The target is a bacterial thioesterase domain-containing protein.

Target sequence: MDTISEHAAAHSKALIEHPYQRYCGLELLEQRTGYCKCRFEVTEAIDNLSHTLHGGVIYSMLDVASMLATLPLLAADEYALTNSFSSSLMSATSLRTEVVIEAEVIRSGRNLIFTQSSAWKTGPQGKRTQIASAQLSKLRFKRQW

Starting binder sequence: SKEFFKQAFKQAIEILHQLGATREQLEDFYEEFKEVLEEQEEDFSELIEELKEFLEEFLEENQ

All structures and binding changes here come from a model's assessment of each variant's interface, not from measurement.

## Candidate 1

With Ala12Gly and Leu19His in its first helix, the binder is predicted to bind far better and becomes the reference. Gly12 only grazes target Leu139, where alanine packed, while His19 keeps leucine's contact with target Phe141. Binder Phe4 gains packing against target Ser86, Phe114 and Gln135, so removing a methyl group may let the helix settle closer.

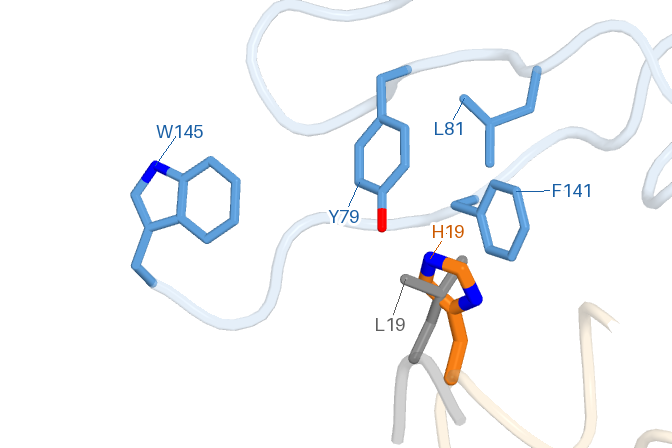
Leu19His near target Tyr79 and Phe141, with the old side chain gray, the new one orange and target residues blue. Only one of the repeated predictions is pictured each time, with dashes for its possible hydrogen bonds; only those that persist from model to model count as bonds in the text.

## Candidate 2

Phe5Leu, Glu31Ile and Val36Lys are predicted to be very harmful together, and the reference stands. Leu5 still meets target Phe114, and position 31 remains peripheral. Lys36, however, loses valine's packing against target Arg107 and Phe114. Binder Glu32, Glu35 and Glu39 all lose salt bridges to that arginine, possibly because of the added positive charge.

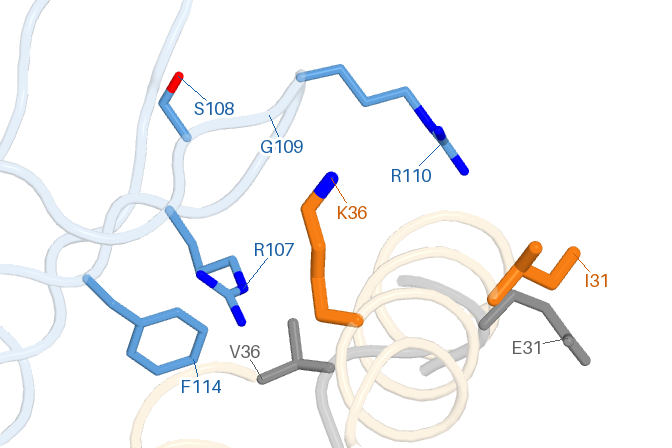
Val36Lys and Glu31Ile beside target Arg107, Arg110 and Phe114.

## Candidate 3

A candidate carrying Phe4Leu, Gln7Asn and Glu32Asp is predicted to bind much worse and is discarded. It cannot be placed reliably on the target. Phe4 had packed across several target strands, and Glu32 had bonded to target Arg107, Arg110 and Asn111, so shortening either could explain the loss.

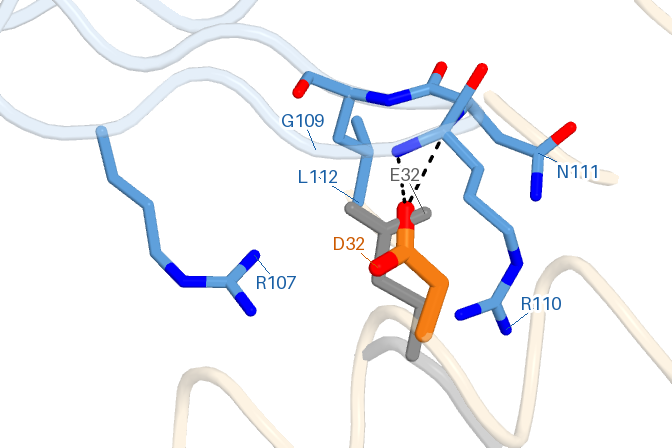
Glu32Asp beside target Arg107, Arg110 and Asn111.

## Candidate 4

Leu16Arg and Phe29Leu are predicted to be helpful, and both are carried forward. Arg16 retains leucine's packing on target Phe141 and adds hydrogen bonds to target Asn111 and the Arg140 backbone. In the second helix, Leu29 keeps contact with target Asn111 and Leu112 but loses Leu139. The new polar contacts plausibly outweigh that loss.

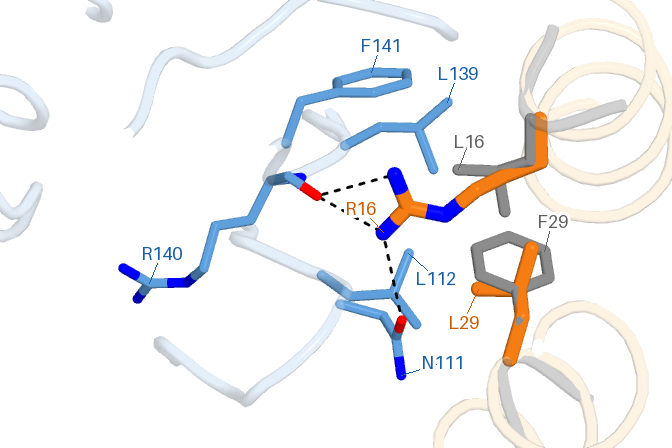
Phe29Leu and Leu16Arg among target Asn111, Leu139, Arg140 and Phe141.

## Candidate 5

Combining Ala8Thr with Arg16Ser gives a binder predicted to bind worse, so the reference is unchanged. Thr8 adds packing and a hydrogen bond to target Ser84, but the short Ser16 loses both of arginine's hydrogen bonds. Binder Phe4 and Phe5 also shed some packing, and these losses probably dominate.

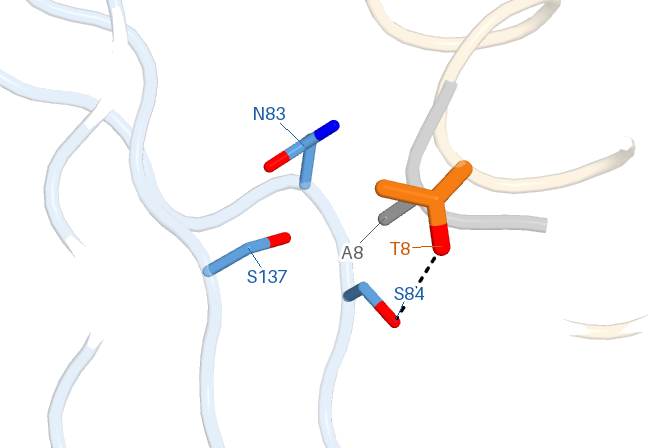
Ala8Thr near target Asn83, Ser84 and Ser137.

## Candidate 6

Asp28Glu, Glu31Asp and Glu32Gln are predicted to be severely harmful and are dropped. The model finds no dependable binding arrangement. Asp28 and Glu32 had formed salt bridges with target Arg110 and Arg107, respectively, and both had hydrogen-bonded to target Asn111. Altering their length or charge may break this network.

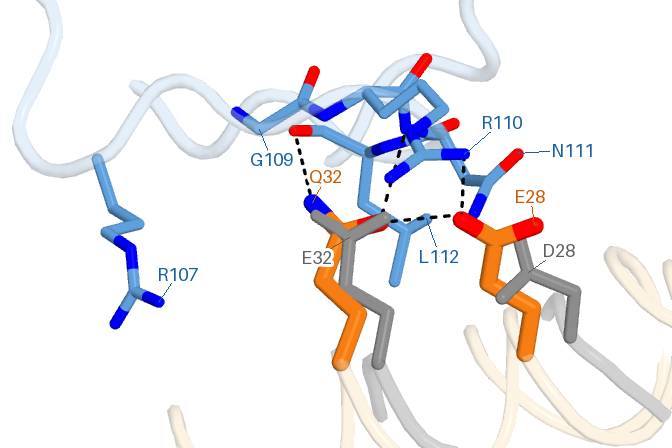
Glu32Gln and Asp28Glu beside target Arg107, Arg110 and Asn111.

## Candidate 7

With Phe4Met and Glu39Lys, the binder is predicted to bind far worse, and the reference holds. Of the broad target patch under the Phe4 ring, flexible methionine touches only Ser86 and Gln135. Lys39 replaces a salt bridge to target Arg107 with a nearby like charge. Both changes probably contribute.

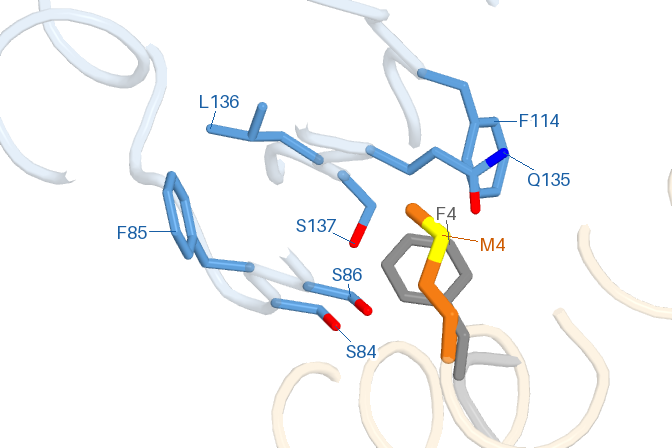
Phe4Met over target Ser86, Phe114 and Gln135.

## Candidate 8

Gln11Asn, Phe33Met and Glu38Gln yield a new reference, predicted to bind better. Where glutamine barely reached target Asn83, Asn11 packs against it and hydrogen-bonds to its backbone. Binder Phe4 also gains a backbone hydrogen bond to target Ser84. These gains may offset Met33's lighter contact with target Leu112 and Phe114. Position 38 stays off the interface.

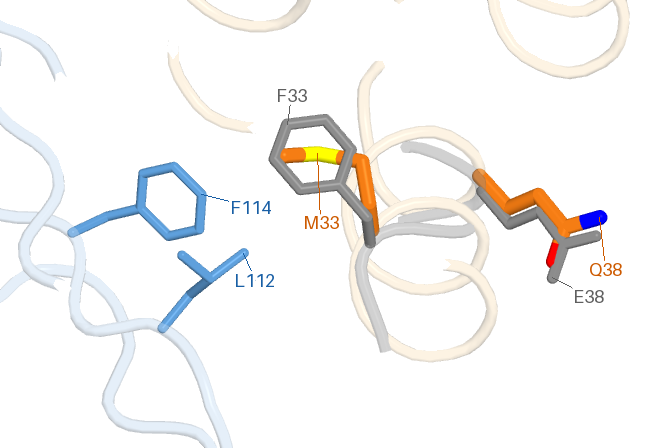
Phe33Met and Glu38Gln, with target Leu112 and Phe114.

## Candidate 9

Glu31Val and Glu35His are predicted to be harmless but bring no gain, so neither is kept. Glu31 had only brushed target Arg110. His35 gives up salt bridges to target Arg107 and Arg110, which suggests that these particular ion pairs are dispensable.

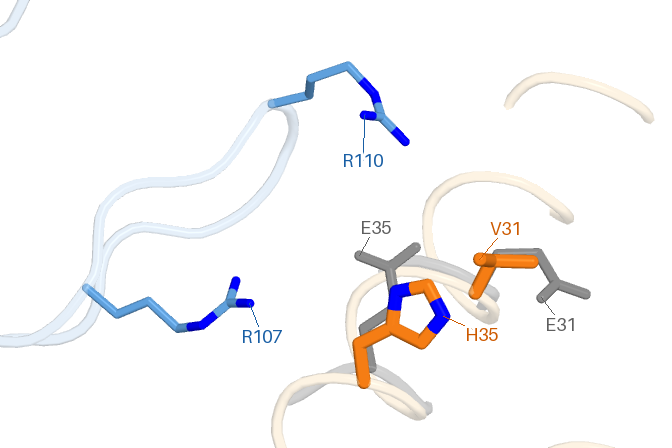
Glu35His and Glu31Val near target Arg107 and Arg110.

## Candidate 10

The pairing of Phe4Tyr and Glu35Asp is predicted to be harmful and is set aside. Tyr4 hydrogen-bonds to the target Leu136 backbone but loses contact with target Ser84 and Ser137. Asp35 forfeits its salt bridges, but candidate 9 tolerated that, so the added hydroxyl at position 4 is the likelier cause.

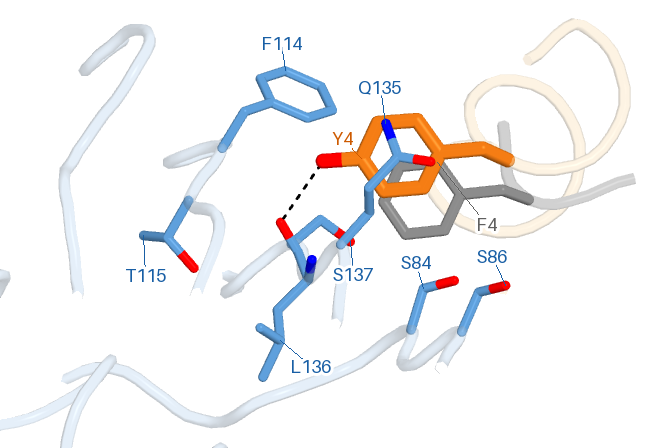
Phe4Tyr among target Ser84, Phe114, Leu136 and Ser137.

## Candidate 11

A binder with Arg16Gln, Asp28Ser and Leu29Met is predicted to bind worse, leaving the reference in place. Gln16 keeps the hydrogen bond to the target Arg140 backbone but loses the one to Asn111. Ser28 trades a salt bridge with target Arg110 for hydrogen bonds, while Met29 packs much as leucine did. Either lost charge could be responsible.

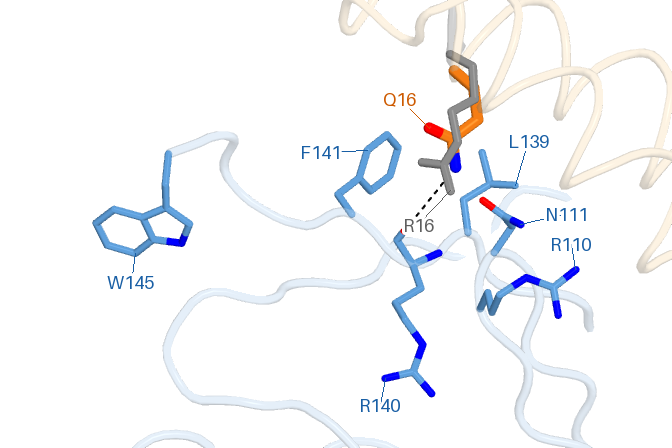
Arg16Gln near target Asn111, Leu139 and Arg140.

## Candidate 12

His19Ile, Gln25Val and Glu32Gln are predicted to be strongly harmful, and none is retained. Ile19 still packs on target Phe141, and Val25 scarcely meets the target. Neutral Gln32 loses the salt bridge to target Arg107 and hydrogen bonds to the Arg110 backbone and Asn111 side chain. As in candidate 6, the missing carboxylate is a likely cause.

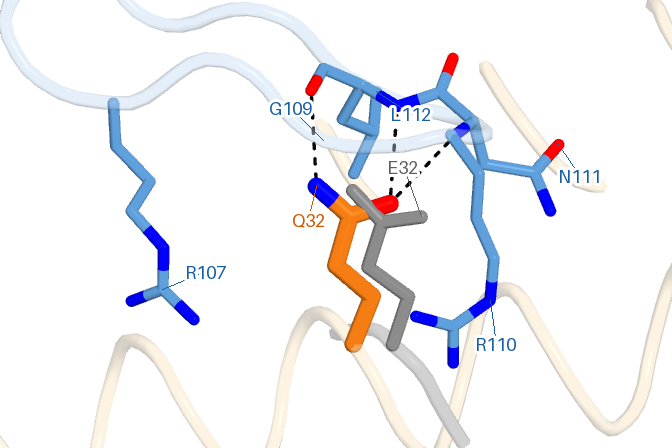
Glu32Gln against target Arg107, Arg110 and Asn111.

## Candidate 13

With Ala8Thr and Glu41Pro, the binder is predicted to bind better and takes over as the reference. Thr8 keeps alanine's backbone hydrogen bond to target Asn83, adds packing on target Leu112 and Phe114, and hydrogen-bonds to Ser137. Its methyl and hydroxyl seem suited to this mixed surface, although in candidate 5, alongside Ser16, it engaged target Ser84 instead. Pro41 lies in a binder loop away from the target, so any contribution is probably indirect.

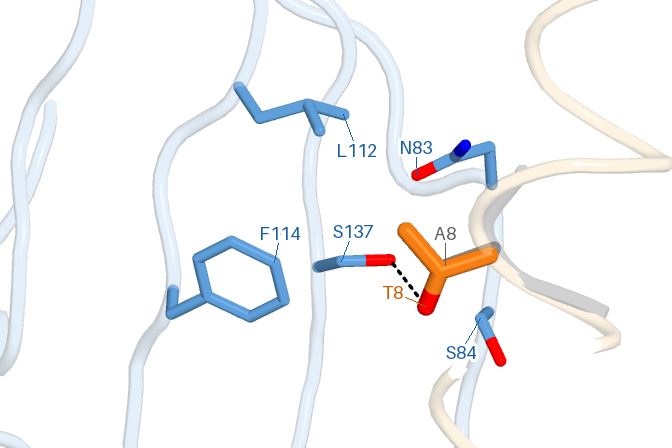
Ala8Thr among target Asn83, Leu112, Phe114 and Ser137.

## Candidate 14

Ile15Met and Glu35Asp are predicted to be neutral and are not adopted. Met15 keeps isoleucine's packing on target Leu139 and Phe141 and extends to Leu81 and Asn83. Asp35 again loses both salt bridges. The two effects may each be small, or they may cancel.

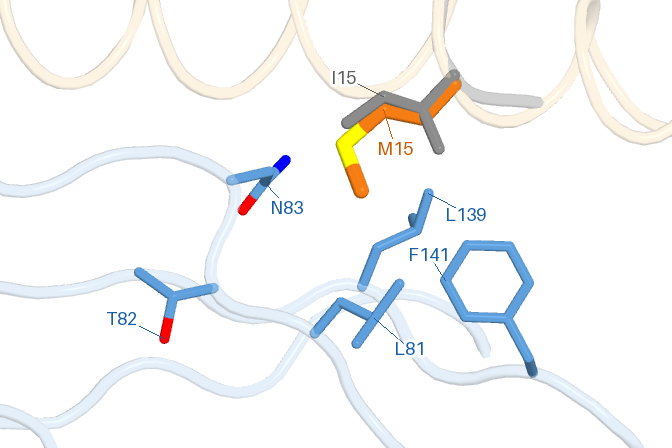
Ile15Met among target Leu81, Asn83, Leu139 and Phe141.

## Candidate 15

After Asn11Lys, Arg16Lys and His19Lys, the binder is predicted to bind about as well, and the reference stays. Lys11 loses the hydrogen bond to target Asn83, while Lys19 still packs on target Phe141. Lys16 loses target Asn111 but keeps Leu139 and the Arg140 backbone, suggesting that another long, positive side chain can stand in for arginine.

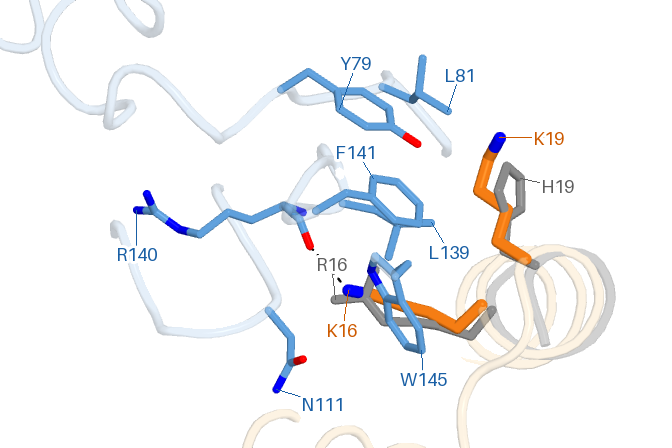
Arg16Lys and His19Lys near target Leu139, Arg140 and Phe141.

## Candidate 16

Ile15Leu, His19Tyr and Glu39Lys are predicted to be harmful, so they are left behind. Leu15 keeps target Leu139 but loses Phe141, while Tyr19 adds packing on target Leu81. Lys39 loses all steady contact with target Arg107. Candidate 7 shared this charge reversal, making it a plausible cause.

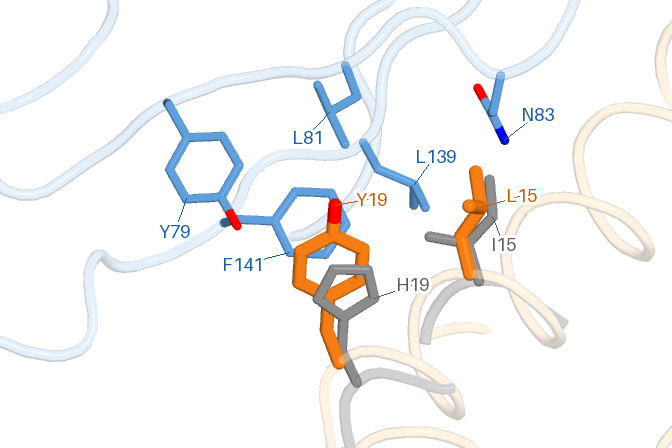
Ile15Leu and His19Tyr near target Leu81, Leu139 and Phe141.

## Candidate 17

The candidate bearing Phe4Leu, Phe5Lys and Gln7Tyr is predicted to bind much worse and is rejected. As with Leu4 in candidate 3, its position on the target is uncertain. Both phenylalanines had packed on target Phe114, so replacing them probably removes a hydrophobic anchor.

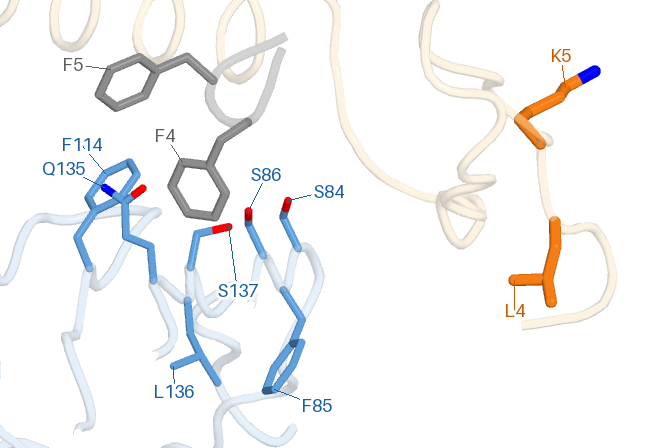
Phe4Leu and Phe5Lys laid onto the reference's pose, near target Ser84, Phe114 and Gln135.

## What the predictions favor

The best design is candidate 13, which accumulates the substitutions of candidates 1, 4, 8 and 13 and is predicted to bind far better than the starting binder.

Final binder sequence: SKEFFKQTFKNGIEIRHQHGATREQLEDLYEEMKEVLQEQPEDFSELIEELKEFLEEFLEENQ

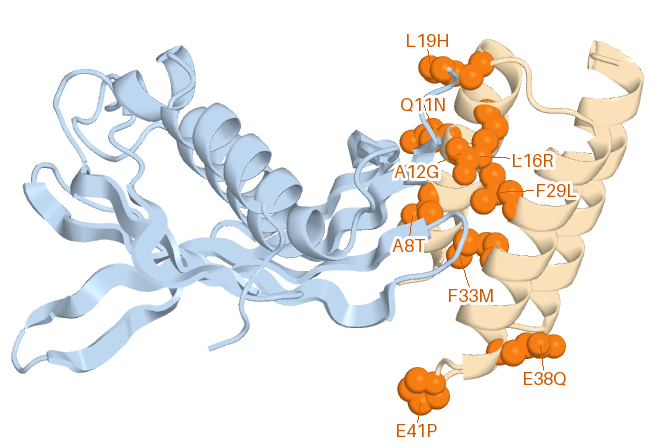
The final complex, with the target pale blue, the binder pale orange and side chains that differ from the start as orange spheres.

Along the target's strands, the predictions favor phenylalanine at binder position 4, covering target Ser84, Phe114 and Gln135 through Ser137. Binder Phe5, Thr8 and Val36 add packing around target Phe114, and a hydrophobic side chain at binder position 15 covers target Leu139 and Phe141. Binder position 16 appears to need a long, positive side chain that reaches the target Arg140 backbone.

Around target Arg107, Arg110 and Asn111, the predictions favor acidic binder residues, chiefly Glu32, supported by Asp28 and Glu39. Binder positions 31 and 35 appear more forgiving. Because substitutions came in groups, these assignments remain inferences, but the predictions argue against replacing Phe4, shortening or neutralizing Glu32, and placing lysine at binder position 36 or 39, next to target Arg107.